# Antibody edits at an acidic and hydrophobic site on a carrier domain

The site on this carrier domain-containing protein posed a mixed chemical problem. Loops rich in carboxylates lay beside helices bearing aliphatic and aromatic side chains, so an antibody Fv had to accommodate charged and oily surfaces within one footprint.

Target sequence: MSADPHADRILAEVAGMLAEIVGEELLIAAEITPDSGFDDDLALESIEFVALAGRLQERYGDRVDFIAFLADLEIEEIMAMTVGRLVEHIAACTRAEAVGGAGR

Starting Fv: VH: EVQLVESGGGLVQPKGSLKLSCATSGFTFSDYVMHWVRQAPGKDLEWVARIRKKSRSYATYYAASVKDRITISRDDSQSMLYLEMNSLRSEDTAMYYCVRVEQRLIIKRTAFWGQGTTLTVSS VL: EIQMTQTTSSLSASLGDRVTISCRASQDIKKFLNWYQQQPDGAVKLLIYYASNLHSGVPSRFSGSGSGTDYSLTITNLEQEDIATYFCQQDLSSLYTFGGGTKLEIK

Computed backbone of the complex, before any changes:
């Protein structure tokens, strides 16, 4: 039972982007989950971060600046960064738009 | 205390082979991407090779100048990094450093370098 | 591979001065550019990451700027401890490359 359908949808989209960018054959883990660590599990290269940032901006618009989000984190937050943490950030950025929005 | 100790350097004939080792301690070796960096006498620093963590299948990357002649490898159980070098040339003469690079998202730091081991390829 | 060029190999400046060290990449590196300080004793410290972000503990008199292929490090109010060699380095590609370094001396 999902507590936040908006966040669940974002997770599916982000996981899809990551799977395409990373190449599934180069990951030990079979799937990307909210607990997937950016440092421990994904270990993205800089060019892969660029690709992800571009896809996020294309999908969610200027409200989501992934590189700026990462640049503001404290070192402890960076070490603990997970896919779920990114999804929560996107959900917060896009939920604020929903107050006046006409669409989905 | 973080320590990186390179060994296995020395004088080698052209077209010869050599295997460099780096013994590490003071940190959880398996948590880090590891690099080899070299510096020829009077020249710039040059990244030679790197090897990723287990989560990315220990993927390896090499500078074009050394590709196909060099193999980087690691043994996480022994906390050891290796650089196997074949078909050595005079331009491979350099100090070779084992480097731990802390890679967190977009932050890269080269603060932990070994003391280096010297490889000299006779002319 | 991506070539990094620091055309100035050494600079002399006075205490209190402002200096700017330039770095050019052979292709767009999308701000994946770091600045390092190598002390005379060989110790290397990260100063700036992602072109303009000040690393924790680095004095605010250091700043970085640039985009695309052209980047710079600016040091204001030069102090004696700033005697060092400064390297730019890109980490966009799968293998990093360094500039040739700029040695800063205080007159």
């Amino acid at each position: 039972m999902s507590a936040d359908p908006h966040a669940d949808r974002i997770l599916a989209e982000v996981a899809g982007m990551l799977a395409e960018i990373v190449g599934e054959e180069l990951l030990i883990a079979a799937e990307i989950t909210p607990d997937s660590g950016f440092d421990d599990d994904l270990a993205l290269e800089s060019i892969e971060f660029v690709a992800l940032a571009g896809r996020l901006q294309e999908r969610y618009g200027d409200r989501v600046d992934f590189i700026a989000f990462l640049a503001d984190l404290e070192i402890e937050e960076i070490m603990a960064m997970t896919v779920g943490r990114l999804v929560e950030h996107i959900a917060a950025c896009t939920r604020a738009e929903a107050v006046g929005g006409a669409g989905r | 205390e973080v320590q990186l100790v390179e060994s296995g350097g020395g004088l080698v004939q052209p077209k010869g082979s050599l295997k460099l080792s780096c013994a590490t301690s003071g940190f959880t070796f398996s948590d880090y991407v590891m690099h080899w960096v070299r510096q020829a006498p009077g020249k710039d620093l040059e990244w030679v090779a790197r090897i990723r963590k287990k989560s990315r299948s220990y993927a390896t990357y090499y500078a074009a100048s050394v590709k196909d002649r060099i193999t980087i490898s690691r043994d996480d159980s022994q906390s050891m990094l290796y650089l196997e070098m074949n078909s050595l040339r005079s331009e491979d003469t350099a100090m070779y450093y084992c480097v731990r690079v802390e890679q967190r998202l977009i932050i890269k730091r080269t603060a932990f370098w070994g003391q280096g081991t010297t490889l000299t390829v006779s002319s | 591979e991506i070539q990094m060029t620091q055309t100035t190999s050494s600079l002399s400046a006075s205490l209190g001065d402002r200096v700017t060290i330039s770095c050019r990449a052979s292709q767009d590196i999308k701000k994946f550019l770091n600045w390092y300080q190598q002390q005379p004793d060989g110790a290397v410290k990260l100063l700036i990451y992602y072109a303009s972000n000040l690393h924790s503990g680095v004095p605010s008199r250091f700043s970085g700027s640039g985009s695309g292929t052209d980047y710079s490090l600016t040091i204001t109010n030069l102090e004696q401890e700033d005697i060092a060699t400064y390297f730019c380095q890109q980490d966009l590609s799968s293998l990093y490359t360094f500039g040739g370094g700029t040695k800063l001396e205080i007159k």

Every structure and binding change described here came from a model's assessment of the predicted complex, and none was measured. Each mutant was made from, and compared with, the best design so far, called the incumbent. Numbering is sequential along each chain and follows no antibody scheme. Antibody residues carry the label VH or VL, and unlabelled residues belong to the target.

## 1. VH Val33Glu

VH Val33, in CDR-H1, had no steady contact with the target. With glutamate there, the modelled interface was essentially unchanged, and the starting design remained the incumbent.

The new carboxylate lay near the like charge of target Glu45. Elsewhere, VH Lys53 and VH Ser55 lost contacts with the Asp39–Asp41 stretch, while VH Ile107 gained one with Ile75. These shifts may have roughly cancelled.

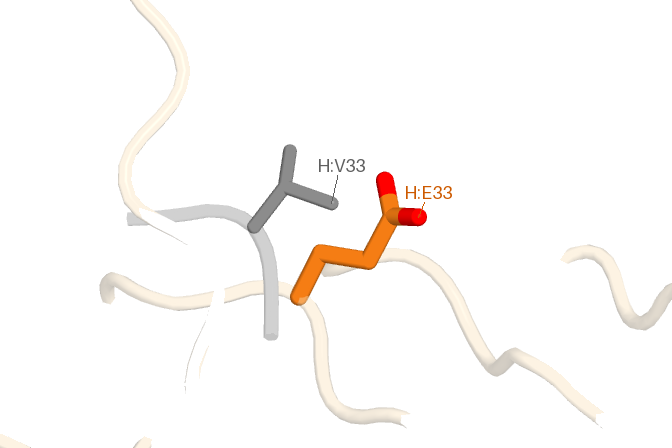
VH Val33Glu, with the old side chain in gray and the new one in orange; target residues, blue in the close-ups, are too distant to be drawn here. In every panel, a dashed line is a polar contact in that particular model; the description keeps to bonds found in a majority of the models.

## 2. VH Arg50Tyr + VH Ile106Arg

VH Arg50, in CDR-H2, formed a salt bridge with target Glu45, and VH Ile106, in CDR-H3, grazed Leu70. The double mutant was predicted to bind worse and was set aside.

The model could not place it reliably on the target, so its contacts were unknown. Removing a charge partner of Glu45 and bringing a charge toward a hydrophobic helix were both plausible costs, but the two could not be separated.

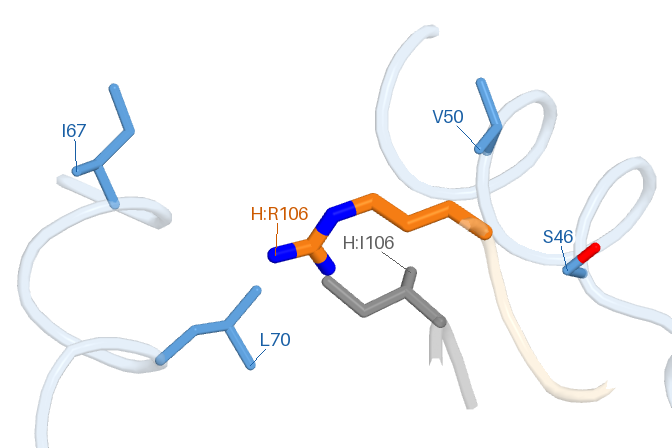
VH Ile106Arg, shown with target Ser46, Val50, Ile67 and Leu70.

## 3. VH Ser57Thr + VL Asn53Ser

VH Ser57, in CDR-H2, lightly brushed the target loop from Glu25 to Ile28. VL Asn53, in CDR-L2, had no persistent target contact. The modelled interface improved, and this mutant became the incumbent, carrying both edits forward.

VH Thr57 rested against Leu26, Leu27 and Ile28, while VL Ser53 stayed out of contact. The neighbouring VH Arg56 exchanged a hydrogen bond to the Ala43 backbone for one to the Leu26 backbone, and VH Arg104 lost its packing against Asp39. Threonine's extra methyl group probably suited the hydrophobic loop, although this pairing did not isolate its contribution.

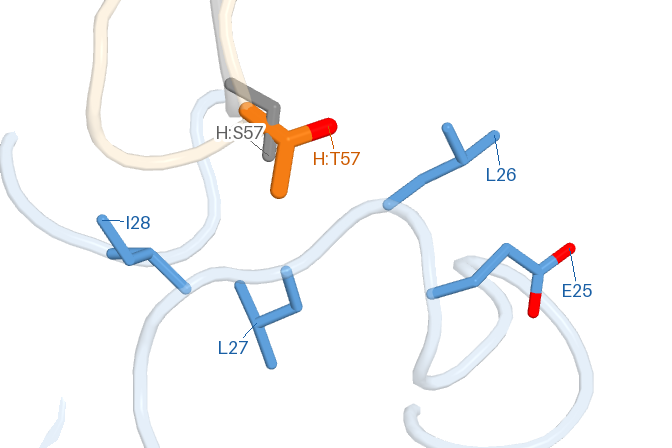
VH Ser57Thr, shown with target Glu25, Leu26, Leu27 and Ile28.

## 4. VH Ser55Arg + VH Ile106Gln

VH Ser55, in CDR-H2, shared a backbone-to-backbone hydrogen bond with target Ile28, bonded to the backbones of Asp40 and Asp41, and lay against Asp41. VH Ile106 now contacted Phe49. The pair came out far behind in the prediction, and neither edit was kept.

No dependable binding geometry emerged. Arginine may have been too large for the serine's niche, and glutamine may have been too polar for the Phe49 ring. This mutant alone could not apportion the loss.

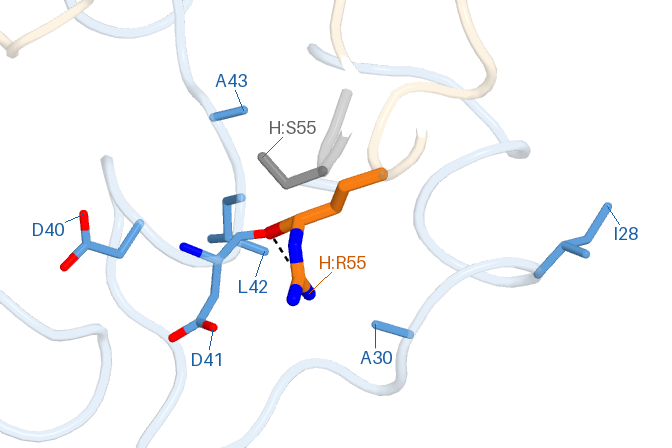
VH Ser55Arg, shown with target Ile28, Ala30 and Asp40 through Ala43.

## 5. VH Ser55Arg

Here the serine that bridged target Ile28, Asp40 and Asp41 was replaced on its own. The modelled interaction got weaker, and the incumbent stood.

VH Arg55 touched Asp41 and formed a salt bridge with it, but the serine's hydrogen bonds were gone. VH Lys53 and VH Arg56 also lost their bonds to the Asp39 and Leu26 backbones. A new ion pair apparently could not repay the disruption of this close-fitting network. The loss was smaller than in mutant 4, suggesting that VH Ile106Gln had added a cost there.

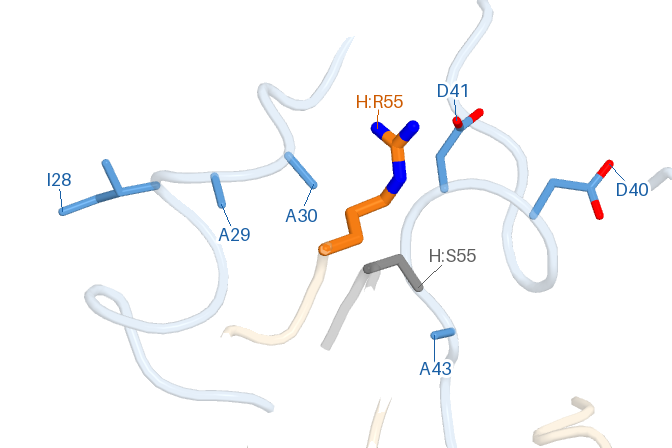
VH Ser55Arg, shown with target Ile28, Ala29, Ala30, Asp40, Asp41 and Ala43.

## 6. VH Arg104Glu

VH Arg104, in CDR-H3, formed a salt bridge with target Asp39. Reversing its charge was predicted to be very harmful, and the edit was dropped.

The model found no convincing arrangement for the complex. A glutamate in the old position would have faced Asp39, with the nonpolar Ile75, Ile78 and Met79 nearby. Repulsion and poor solvation of the carboxylate were therefore likely explanations.

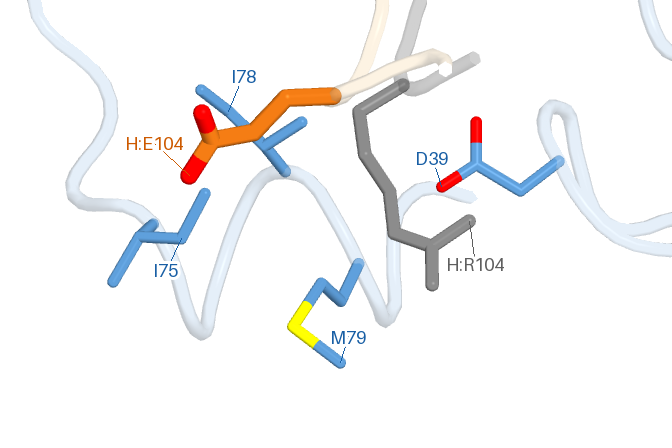
VH Arg104Glu, laid onto the incumbent's pose, with target Asp39, Ile75, Ile78 and Met79.

## 7. VL Leu92Phe

VL Leu92, in CDR-L3, sat against target Ser46 and Ile47 at the start of a helix. With phenylalanine in its place, the modelled interface deteriorated sharply, so the leucine was retained.

The mutant's position on the target was too uncertain for contacts to be assigned. Both side chains were hydrophobic, which pointed to shape: a broad, rigid ring may not have fitted where the branched leucine did.

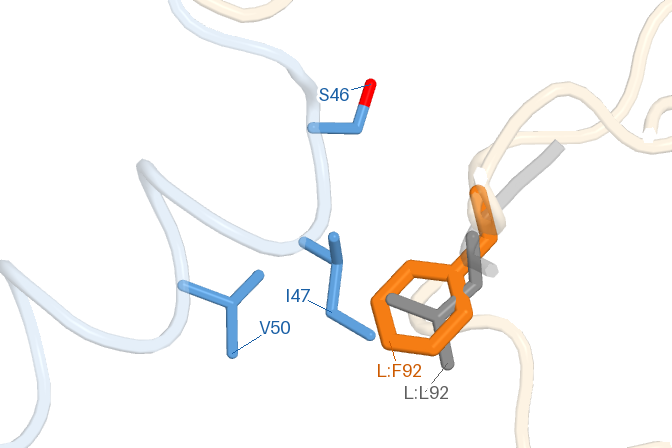
VL Leu92Phe, shown with target Ser46, Ile47 and Val50.

## 8. VH Thr57Gly

VH Thr57 lay against target Leu26, Leu27 and Ile28. The glycine mutant was predicted to bind much worse and did not replace the incumbent.

Glycine made no steady target contact. The backbone hydrogen bond between VH Ser55 and Ile28 also disappeared, as did the bond from VH Arg56 to Leu26. The series of glycine, serine and threonine suggested that a side chain here both covered the hydrophobic loop and steadied its neighbours in CDR-H2.

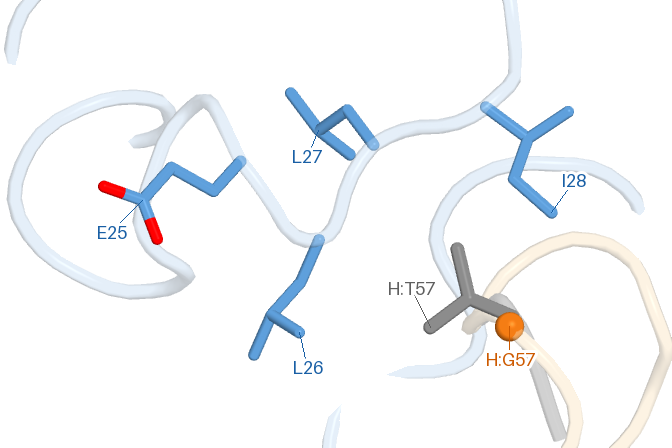
VH Thr57Gly, shown with target Glu25, Leu26, Leu27 and Ile28.

## 9. VH Arg56Ser

VH Arg56, in CDR-H2, hydrogen-bonded to the backbones of target Val22, Leu26 and Leu42, pressed against Val22 and Leu42, and formed a salt bridge with Glu48. Shortening it to serine made the modelled interaction far weaker, and the arginine stayed.

The prediction did not settle on a trustworthy complex. Arginine combines reach, several hydrogen-bond donors and a positive charge, and serine probably could not tie the same separate parts of the target together.

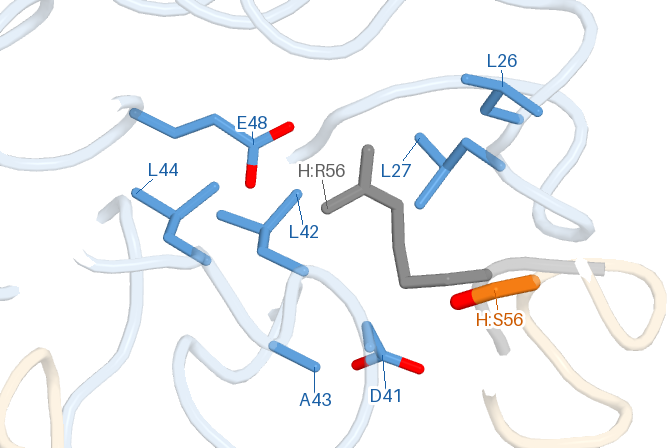
VH Arg56Ser, laid onto the incumbent's pose, with target Leu26, Leu27, Asp41 through Leu44, and Glu48.

## 10. VL Asp91Pro

VL Asp91, in CDR-L3, used its backbone to hydrogen-bond with target Ser46. The proline mutant came out behind in the prediction and was discarded.

That bond was lost, and the proline only skimmed Ile47. VH Leu105 also lost its contacts with Phe38, Asp39 and Phe49, although VH Arg109 gained a hydrogen bond to Ser46 and VH Lys53 a salt bridge with Asp39. Proline restricts the backbone, and it may have reshaped CDR-L3 enough to disturb the adjacent CDR-H3.

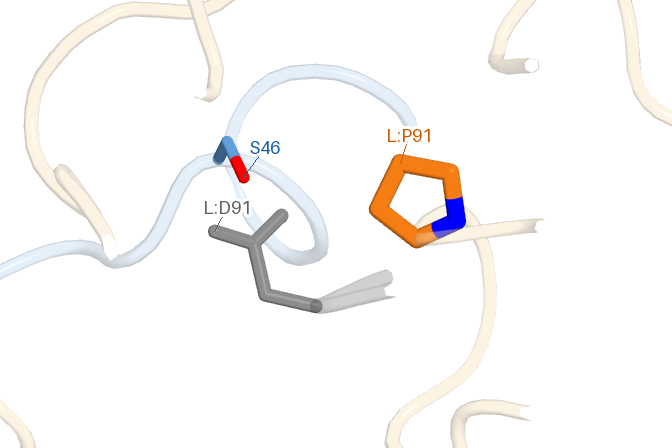
VL Asp91Pro, shown with target Ser46.

## 11. VL Phe32Tyr

VL Phe32, in CDR-L1, rested on target Ser46 and Val50. Adding a hydroxyl to its ring was predicted to be strongly harmful, and the incumbent was unchanged.

Tyrosine touched the same two residues, so the local contacts did not explain the loss. Farther away, VH Ser55 lost its hold on Asp41 and VH Arg56 its bond to Val22, while gaining one to Ala43. The hydroxyl may have shifted the Fv on the target, but this remained conjecture.

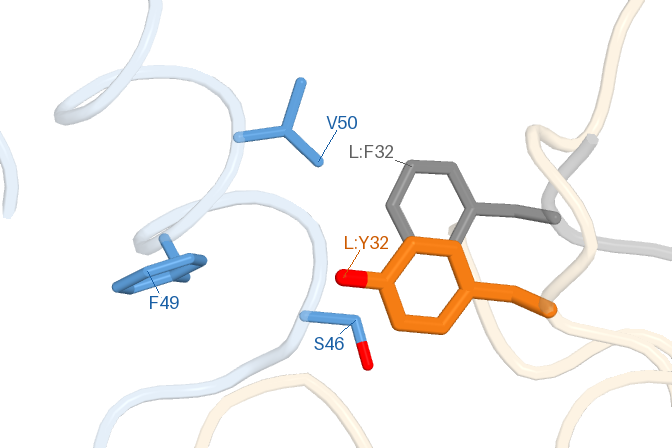
VL Phe32Tyr, shown with target Ser46, Phe49 and Val50.

## 12. VH Lys54Trp

VH Lys54, in CDR-H2, lay against target Ile28 and made no salt bridge. With tryptophan there, the modelled interface improved greatly, and the mutant became the incumbent.

The indole contacted the same isoleucine, probably offering it a broader nonpolar surface than the flexible lysine had. CDR-H3 also adjusted: VH Arg104 gained packing against Asp39, Ile75 and Met79, while VH Leu105 lost its hydrogen bond to Asp39 and its contact with Met81. Some of the gain may therefore have been indirect.

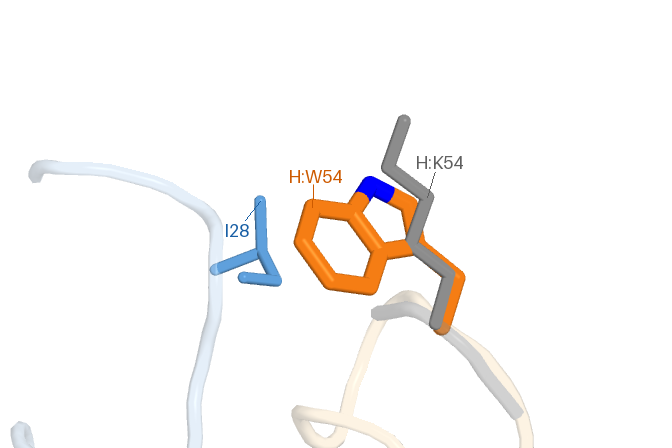
VH Lys54Trp, shown with target Ile28.

## 13. VH Val33Ile

In the incumbent, VH Val33 made only a glancing contact with target Glu45. Lengthening it by one carbon put the mutant far behind in the prediction, and valine was kept.

Isoleucine had no steady target contact. In CDR-H3, VH Arg104 lost its Asp39 salt bridge and Ile75 contact, and VH Ile107 left Leu70, although hydrogen bonds appeared elsewhere. An indirect effect on loop packing was possible. The contacts did not explain why glutamate had been tolerated here in the starting design while isoleucine now was not.

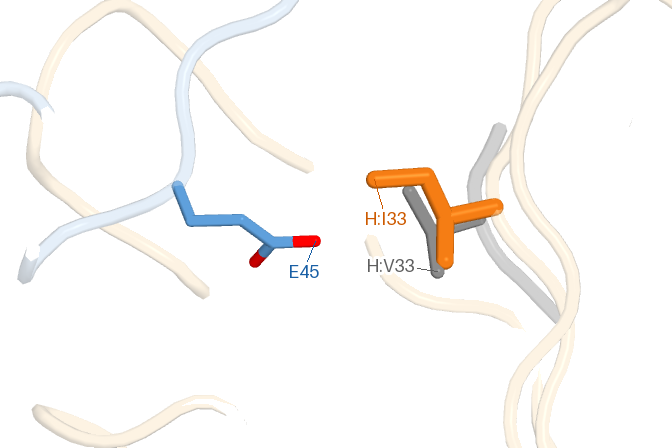
VH Val33Ile, shown with target Glu45.

## 14. VH Arg50Tyr + VH Arg52Val

Both CDR-H2 arginines formed salt bridges with target Glu45. VH Arg52 also lay against that residue, paired with Glu48 and hydrogen-bonded to the Ala43 backbone. The double mutant was predicted to bind far worse and was not pursued.

Its placement on the target was unreliable. The edits removed both of Glu45's salt-bridge partners, probably leaving the acidic patch poorly compensated. VH Arg50Tyr had also been part of mutant 2, but neither arginine was replaced alone, so their separate contributions were unresolved.

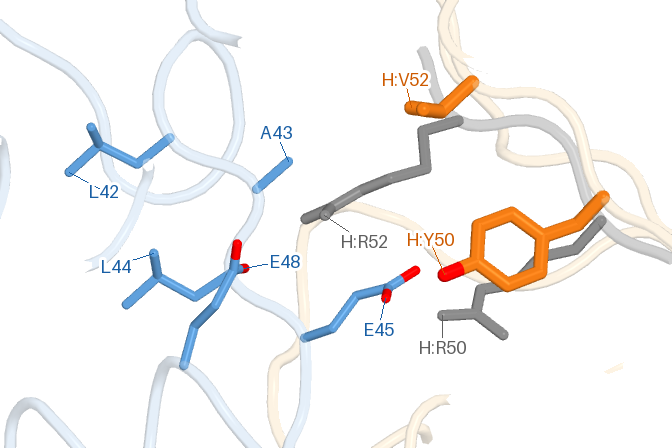
VH Arg50Tyr + VH Arg52Val, laid onto the incumbent's pose, with target Leu42 through Glu45 and Glu48.

## 15. VH Arg104Leu

VH Arg104 now contacted target Asp39, Ile75 and Met79 and still formed its salt bridge with Asp39. With leucine, the modelled interaction got stronger, and this mutant became the incumbent.

VH Leu104 nestled against Asp39, Ile78 and Met79. The gain came despite the lost salt bridge and a new like-charge approach between VH Glu102 and Asp39. Nonpolar packing apparently suited this position better than an ion pair did. By inference, glutamate in mutant 6 had suffered more from its own charge than from the absence of arginine.

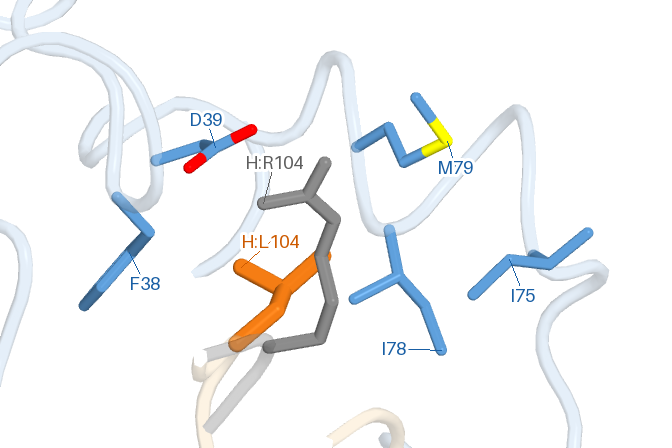
VH Arg104Leu, shown with target Phe38, Asp39, Ile75, Ile78 and Met79.

## The resulting design and the preferences of the site

The best design overall carried VH Lys54Trp + VH Ser57Thr + VH Arg104Leu + VL Asn53Ser. It was predicted to bind far better than the starting Fv, and its interface was modelled with confidence.

Final Fv: VH: EVQLVESGGGLVQPKGSLKLSCATSGFTFSDYVMHWVRQAPGKDLEWVARIRKWSRTYATYYAASVKDRITISRDDSQSMLYLEMNSLRSEDTAMYYCVRVEQLLIIKRTAFWGQGTTLTVSS VL: EIQMTQTTSSLSASLGDRVTISCRASQDIKKFLNWYQQQPDGAVKLLIYYASSLHSGVPSRFSGSGSGTDYSLTITNLEQEDIATYFCQQDLSSLYTFGGGTKLEIK

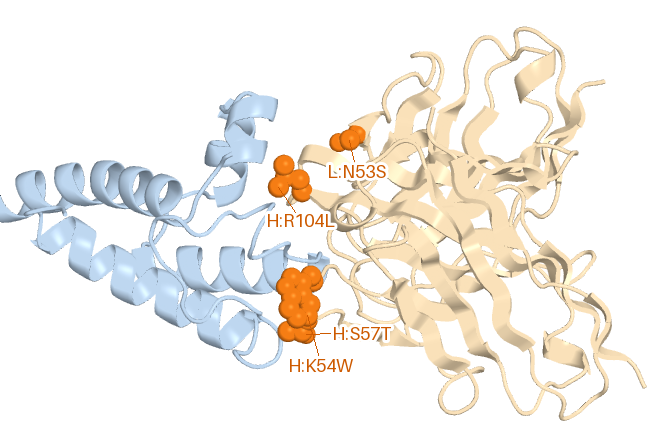
The whole final complex, with the target in pale blue, the Fv in pale orange and the side chains that differ from the start as orange spheres.

At the acidic centre of the site, the predictions favored arginine at VH 56, reaching Glu48 and the surrounding backbone, and retention of the arginine pair at VH 50 and 52 facing Glu45. VH 55 was better served by a small hydrogen-bonding serine than by a further positive charge. Along the target's Leu26–Ile28 loop, they favored nonpolar surface, supplied by tryptophan at VH 54 and threonine at VH 57.

Over the helical patch of Phe49, Ile67, Leu70, Ile75, Ile78 and Met79, the favored design presented leucines at VH 104 and 105 and isoleucines at VH 106 and 107, though only position 104 was tested singly. Around Ser46 and Val50, the predictions favored phenylalanine at VL 32, leucine at VL 92 and an intact backbone hydrogen bond from VL 91.

The changes to avoid, according to the predictions, were an acid at VH 104, truncation of VH 56 or 57, proline at VL 91 and probably polar residues at VH 106. Even conservative enlargements were disfavored at VL 32, VL 92 and VH 33.